User: How can a small protein grip a surface where greasy side chains lie among charged ones that prefer to stay in water? The target is an FMN reductase-like protein from Clostridia.

Target sequence: MGAIRQALQTLPAPVALIGAKDGDRHNITTVAWICQESGDPPQVMVSIAPQRFIHDMIVRSREFMVTVMGEGDEEAALFCGTKSGRDVDKVKELGLPTEPAEVIGVPRIKGALANLECRLVDSLVSGDHTIFVGKVVAATFLEGRRPLVWSRGKMGLL

Starting minibinder, 63 residues: SSRYLKFFKSPAARELLQEVQDIQDEDPDYDLDYVEQILESYLKKYPDDEEVENLVNFYLGAF

Computed backbone of the complex, before any changes:
């Protein structure tokens, strides 16, 4: 593994689902390589490997949903981070409650700590990942839920 | 925890999941290098097991 990989794993990161829709196909996948990267306009960046099923769905649709994961979402985060939407309908398998988004065509997850509706405004191939930059055009937020944090190979609560 | 085992069909993946979770549950300050060595040994032993690969990538933060 090496010292570089171990050091990188100490960076605390959010745990989020990225959602995308391509035609009638809705997929969600777990990420940790995500952060806010602009305040005005409000923007996030997410780093996604091109091999992930979600990657090309974002490229084609030019939209994605960010669902911030919190206390109680650990099972969904593990499932969505270890299964491919190519092989399974993860929303259906988990029985996740969805509803139409306010602005974008990707469903949002009901009851989530937050949903951020993103329009793709830029992307960069860098190393073995694509960085997608999304402008947040609508959002939901719930008070009182503790966010999930990824650090040192483990999910924990803030 | 055994609550996640239902998602994996591969015996090797189920074994890996259980082993890592037992370590993490026992010690919140578990030895990260020790777990990484376990992950690498599973990849070497089961190089064609997609579920093992996906779990290894998950625990290494490469998901």

Expert: It has to cover nonpolar surface without leaving buried polar groups unpaired. All structures and outcomes here are computed, from scoring the interfaces of predicted complexes, and none is measured. Each variant is built on and compared with the incumbent, the best design so far.

User: What does Y30S/E50Y do? Binder Tyr30 hydrogen-bonds with target Arg152, and binder Glu50 sits near the like charge of target Asp87.

Expert: It scores below the start. Ser30 has no lasting contact and Tyr50 only grazes Asp87, so the lost hydrogen bonds probably outweigh any relief from repulsion.

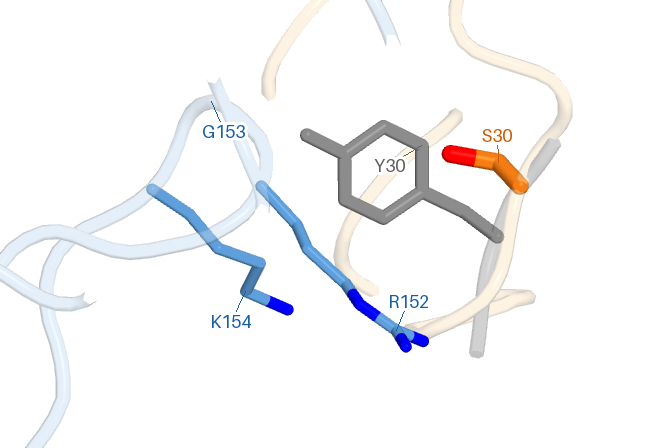
Y30S near target Arg152, with the old side chain gray, the new one orange and target residues blue. These views use one predicted model apiece and draw its polar contacts as dashes; a bond that most other predictions lack is treated as absent in the text.

User: And Y4K/F58W? Binder Tyr4 lies against target Glu75 and Leu78, and Phe58, in the binder's third helix, against target Leu78, Gly81, Thr82 and Trp150.

Expert: This is superior by the score and becomes the incumbent. Both positions keep their partners, and Trp58 also reaches target Thr30, Ala77 and Met155. The larger ring plausibly fills this pocket better, though the mutations are not separated.

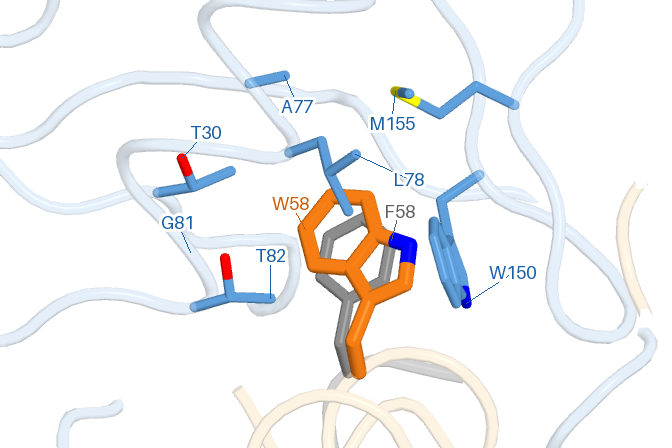
F58W among target Thr30, Ala77, Leu78, Trp150 and Met155.

User: W58M/L60W changes that pocket residue and binder Leu60, whose backbone hydrogen-bonds to target Gln9. How does it fare?

Expert: It scores far below the incumbent. Met58 retains only target Leu78, Thr82 and Trp150, while Trp60 trades the hydrogen bond for contact with target Arg5. A slim, flexible chain probably underfills the pocket.

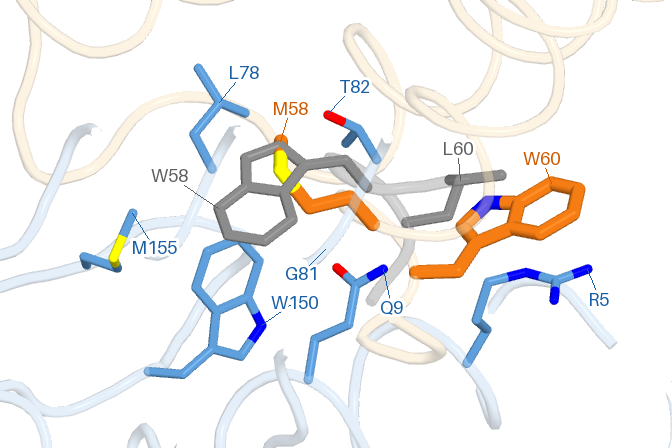
W58M/L60W with target Arg5, Gln9, Leu78 and Trp150.

User: What about F8E/L55V? Binder Phe8 rests on target Thr82, and binder Leu55 skims target Leu78 and Thr82.

Expert: A much weaker binder is expected. Val55 meets Thr82, but Glu8 only brushes target Lys83, and binder Lys4 loses its packing. Swapping a ring for a charge may unsettle the binder's N-terminal loop.

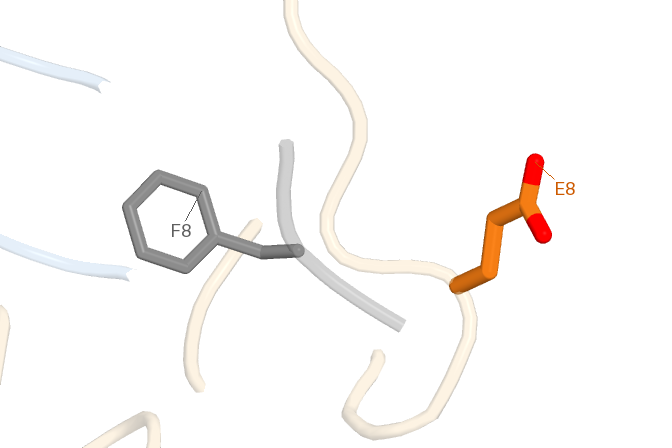
F8E, with the old binder laid onto the new pose.

User: Binder Leu17 lightly touches target Leu78, as binder Gly61 does target Trp33 and Trp150. What follows from L17W/G61I?

Expert: The variant is far inferior by the score. Trp17 stays marginal, while Ile61 gains packing and a backbone hydrogen bond with Trp33. These local contacts don't explain the drop, although the binder's N-terminus loses contacts with target Glu75.

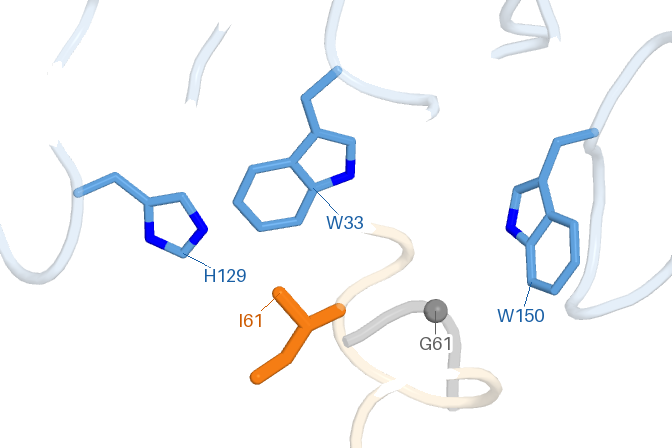
G61I beside target Trp33, His129 and Trp150.

User: And K4R/F63Q? Binder Lys4 contacts target Glu75 and Leu78. The binder's terminal Phe63 nestles against target Thr30, Val31, Ala32 and Trp150, its backbone hydrogen-bonded to target Arg52.

Expert: It scores below the incumbent. Arg4 keeps the same partners, but Gln63 keeps only the backbone bond, suggesting that this largely nonpolar patch needs a ring to cover it.

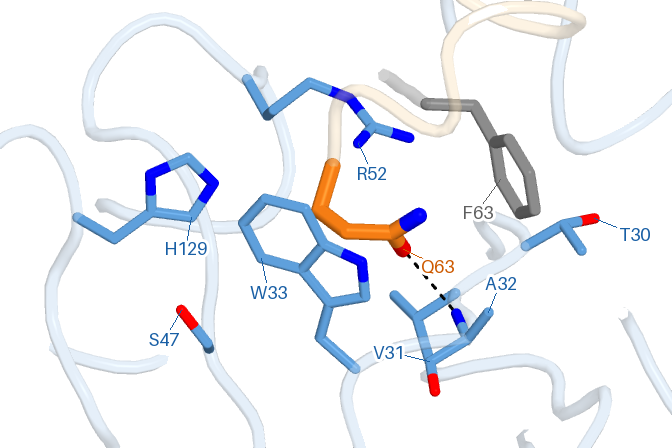
F63Q with target Thr30, Val31, Ala32 and Arg52.

User: What of D33Y/W58H? Binder Asp33 hydrogen-bonds to target Gln6, and binder Trp58 fills its pocket.

Expert: This is expected to bind much more weakly. Tyr33 loses the hydrogen bond, and His58 reaches only target Leu78, Thr82 and Trp150. Its ring is probably too small and polar, though either mutation could contribute.

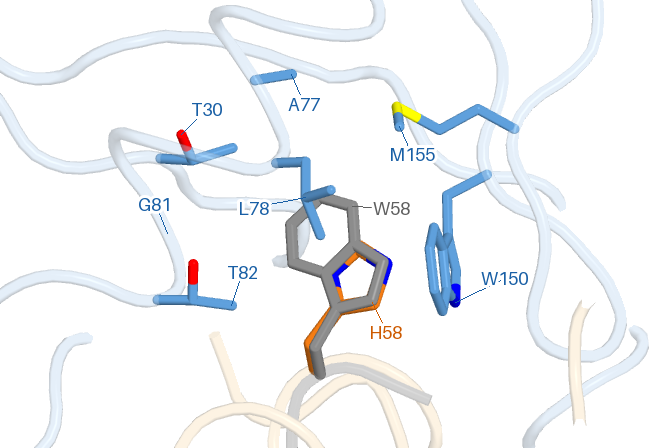
W58H among target Leu78, Thr82, Trp150 and Met155.

User: How about N54E/G61W? Binder Asn54 touches target Thr82 and hydrogen-bonds to its backbone, while binder Gly61 skims target Trp33 and Trp150.

Expert: By the score, it is inferior. Glu54 exchanges that bond for a salt bridge to target Arg52, which loses its bond to binder Phe63. Trp61 merely grazes target Arg5 and Trp33, apparently adding bulk with little burial.

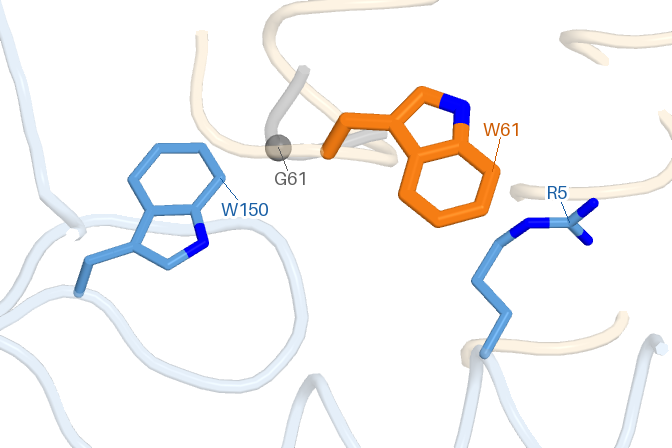
G61W near target Arg5 and Trp150.

User: And K4Y/E40F? Binder Lys4 lies on target Glu75 and Leu78, while Glu40, in the binder's second helix, has no stable partner.

Expert: A stronger binder is expected, and this becomes the incumbent. The restored Tyr4 adds target Glu74, Phe40 leans on target Arg5, and binder Lys6 regains a salt bridge with Glu75. Rings can pack along the carbon stems of charged side chains, which may help at either position.

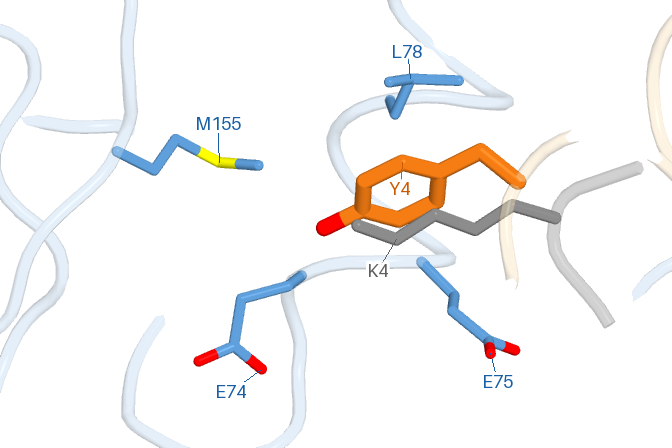
K4Y beside target Glu74, Glu75 and Leu78.

User: What happens with D29N/N54G? Binder Asp29 grazes target Arg152, and binder Asn54 hydrogen-bonds to target Thr82.

Expert: It scores about level, so the incumbent stays. Asn29 remains peripheral and Gly54 nearly lets go of Thr82. That bond may be dispensable, or offset by a new one from binder Leu60's backbone to target Gln9.

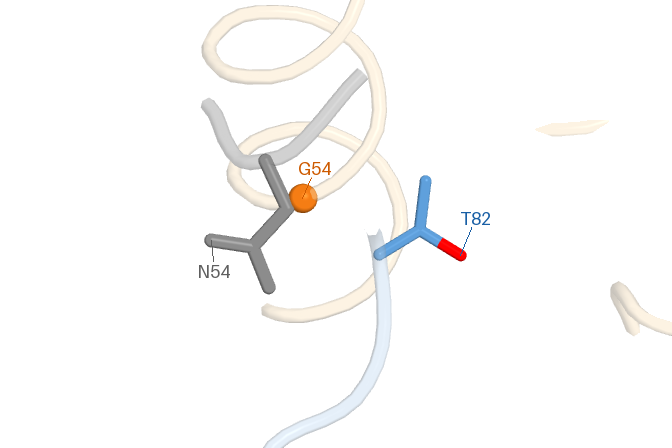
N54G next to target Thr82.

User: And P28N/E51R? Binder Pro28's backbone hydrogen-bonds with target Lys154, and binder Glu51 forms a salt bridge with target Lys83.

Expert: That pair scores far below the incumbent. Asn28 still bonds to Lys154, but Arg51 puts a positive charge beside Lys83. Repulsion is a likely cause, perhaps alongside the loss of proline's rigidity.

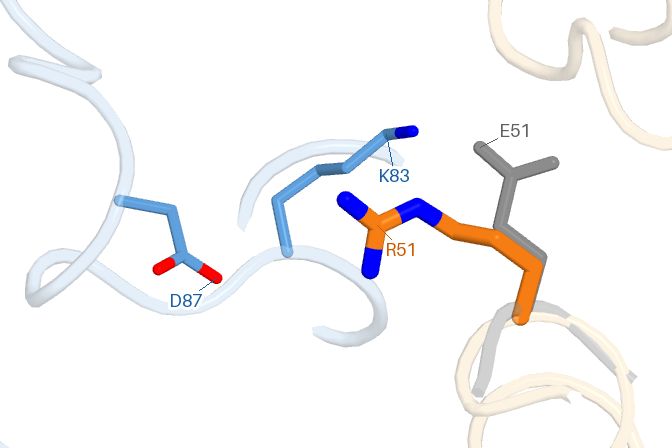
E51R near target Lys83 and Asp87.

User: How does Y4R/L32Q do? Binder Tyr4 covers target Glu74, Glu75 and Leu78, and binder Leu32 touches target Gln6 and Arg152.

Expert: It is expected to be a weaker binder. Arg4 gains a salt bridge with Glu75 and Gln32 a hydrogen bond to target Gln9, but binder Lys6 loses its own bridge. The new polar pairs may not repay the cost of shedding water.

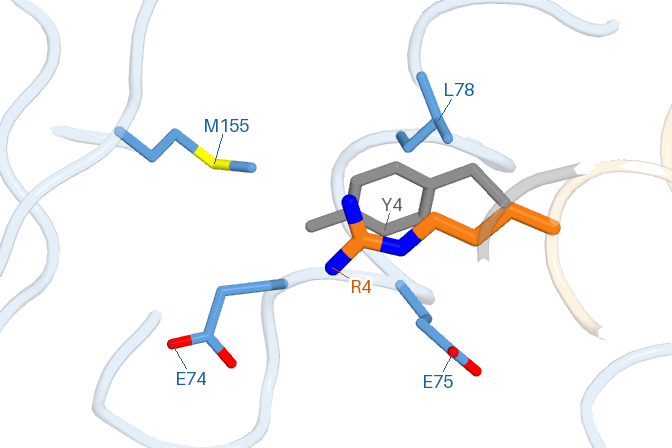
Y4R with target Glu74, Glu75 and Leu78.

User: What about F7I/F40Y? Binder Phe7 sits against target Glu75, Phe79 and Leu94, and binder Phe40 against target Arg5.

Expert: The score is essentially unchanged, and the incumbent remains. Ile7 swaps Leu94 for target Leu78 and keeps a backbone hydrogen bond to target Lys83, while Tyr40 only brushes Arg5. Another hydrophobic side chain seems acceptable at position 7.

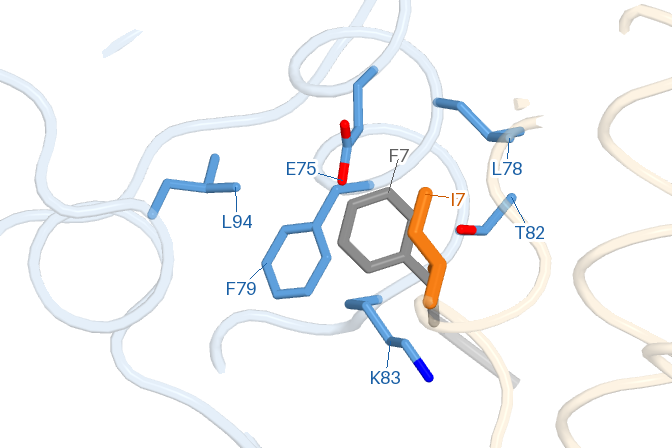
F7I among target Leu78, Phe79, Lys83 and Leu94.

User: And F7L/W58F, changing that same binder loop residue and the tryptophan in the pocket?

Expert: It is far inferior by the score. Leu7 has the same partners as Ile7, whereas Phe58 falls short of target Thr30 and Ala77. The smaller ring is therefore the likelier cause.

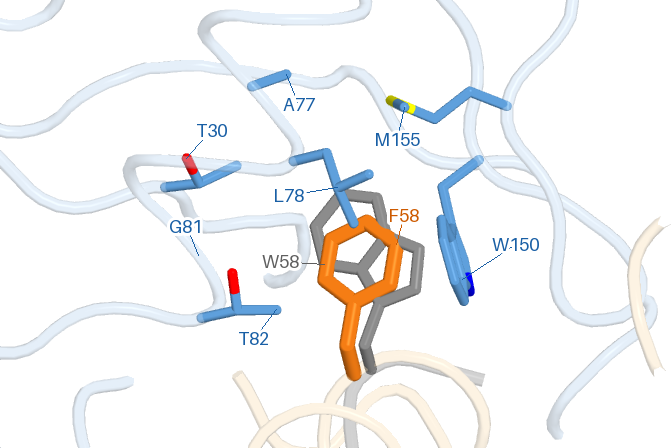
W58F with target Thr30, Ala77, Trp150 and Met155.

User: Binder Trp58 and Phe63 both touch target Thr30 and Trp150. What does W58L/F63Y do?

Expert: Predicted binding is much weaker. Leu58 holds only target Thr82, and Tyr63 leaves target Ala32 and Trp150 while packing against target Arg52. Both neighboring patches probably end up poorly covered.

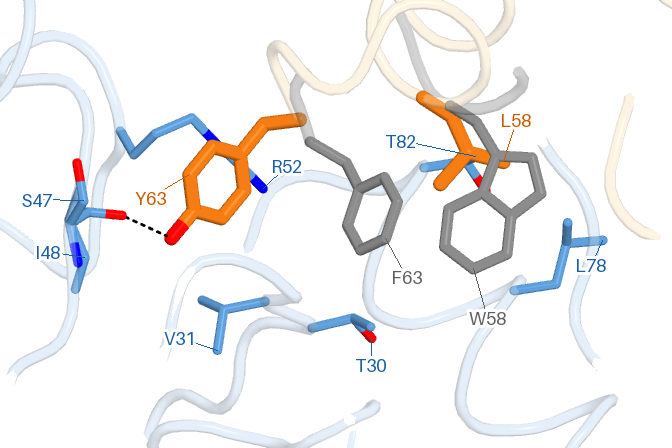
W58L/F63Y near target Thr30, Val31, Arg52 and Thr82.

User: And W58F/F63P, replacing the same two packed rings?

Expert: This scores far below the incumbent. Phe58 misses target Thr30, Ala77 and Met155, and Pro63 makes only glancing contacts, without the backbone bond to target Arg52. Proline presumably lacks the reach of phenylalanine.

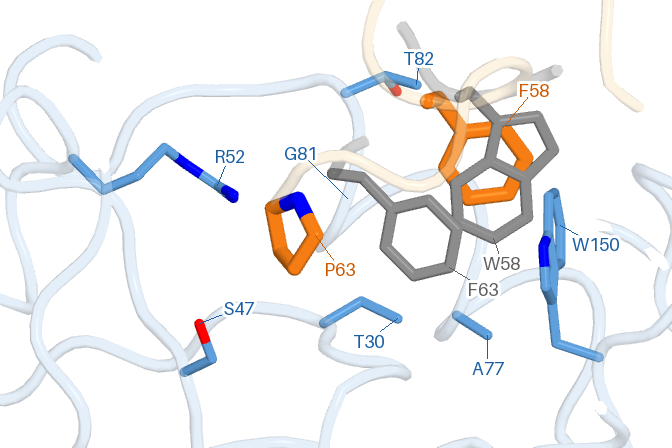
W58F/F63P with target Thr30, Arg52, Ala77 and Trp150.

User: What of E36F/F40V? Binder Glu36 and Phe40 both press against target Arg5, with Glu36 forming a salt bridge.

Expert: By the score, it is far inferior. Phe36 contacts target Met1 instead, and Val40 has no lasting partner. Releasing Arg5 probably matters, though the binder's N-terminal contacts also shift.

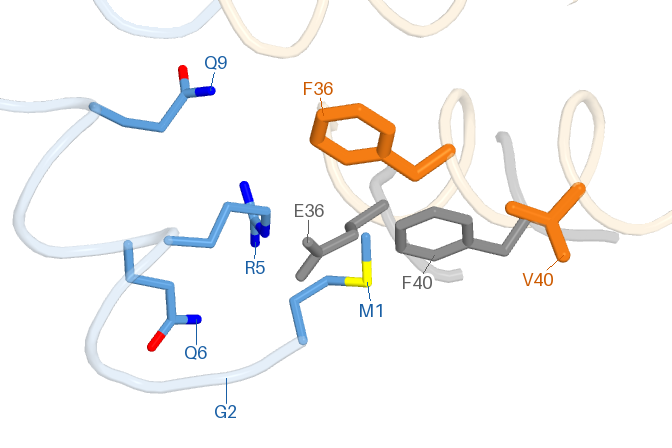
E36F/F40V near target Met1, Arg5 and Gln6.

User: How about Y4Q/F40S? Binder Tyr4 spans target Glu74, Glu75 and Leu78, and binder Phe40 meets target Arg5.

Expert: A weaker binder is expected. Gln4 keeps only Leu78 and Ser40 loses Arg5, consistent with smaller polar side chains covering less surface.

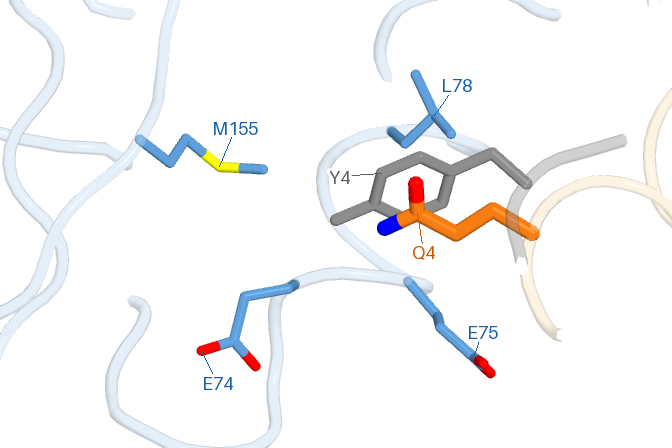
Y4Q beside target Glu74, Glu75 and Leu78.

User: And W58V/F63Y, at the binder rings that share target Thr30 and Trp150?

Expert: It scores far below the incumbent. The prediction cannot place this binder reliably, so its contacts are unknown. Valine may simply be too small for the pocket.

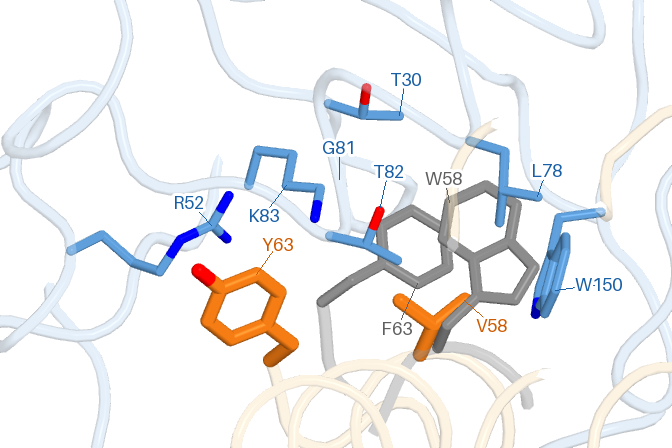
W58V/F63Y with target Thr30, Arg52, Thr82 and Trp150.

User: Which design is best overall?

Expert: The incumbent produced by K4Y/E40F, which scores far above the start and has a confidently predicted interface. With position 4 back to tyrosine, its net mutations are E40F/F58W.

Final sequence: SSRYLKFFKSPAARELLQEVQDIQDEDPDYDLDYVEQILFSYLKKYPDDEEVENLVNWYLGAF

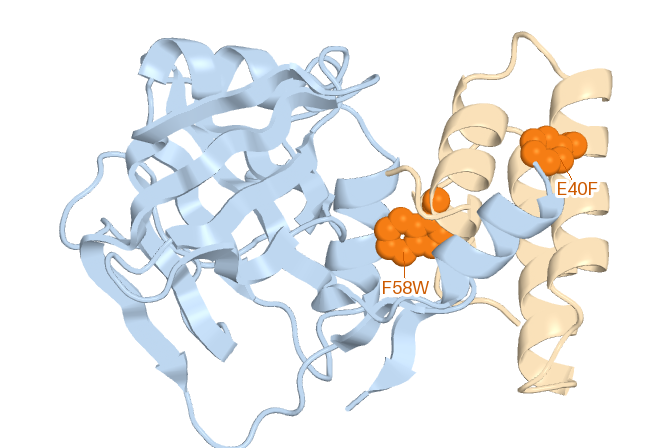
The final complex, with the target pale blue, the binder pale orange and the E40F/F58W side chains as orange spheres.

User: What does this target want from a binder?

Expert: The predictions favor tryptophan at binder position 58, reaching target Thr30, Ala77 and Met155, with phenylalanine at 63 covering the adjacent patch. In the binder's N-terminal loop they favor Tyr4, a hydrophobic residue at 7 and Phe8, lying along the target helix around Leu78. Binder Glu36 and Phe40 suit target Arg5, binder Glu51 pairs with target Lys83, and binder Tyr30 hydrogen-bonds with target Arg152.

On the binder, they disfavor smaller residues at 58, bulk at 61, positive charge at 51, and polar replacements for the rings at 8 and 63. Because every variant pairs two mutations, each single-position preference remains an inference.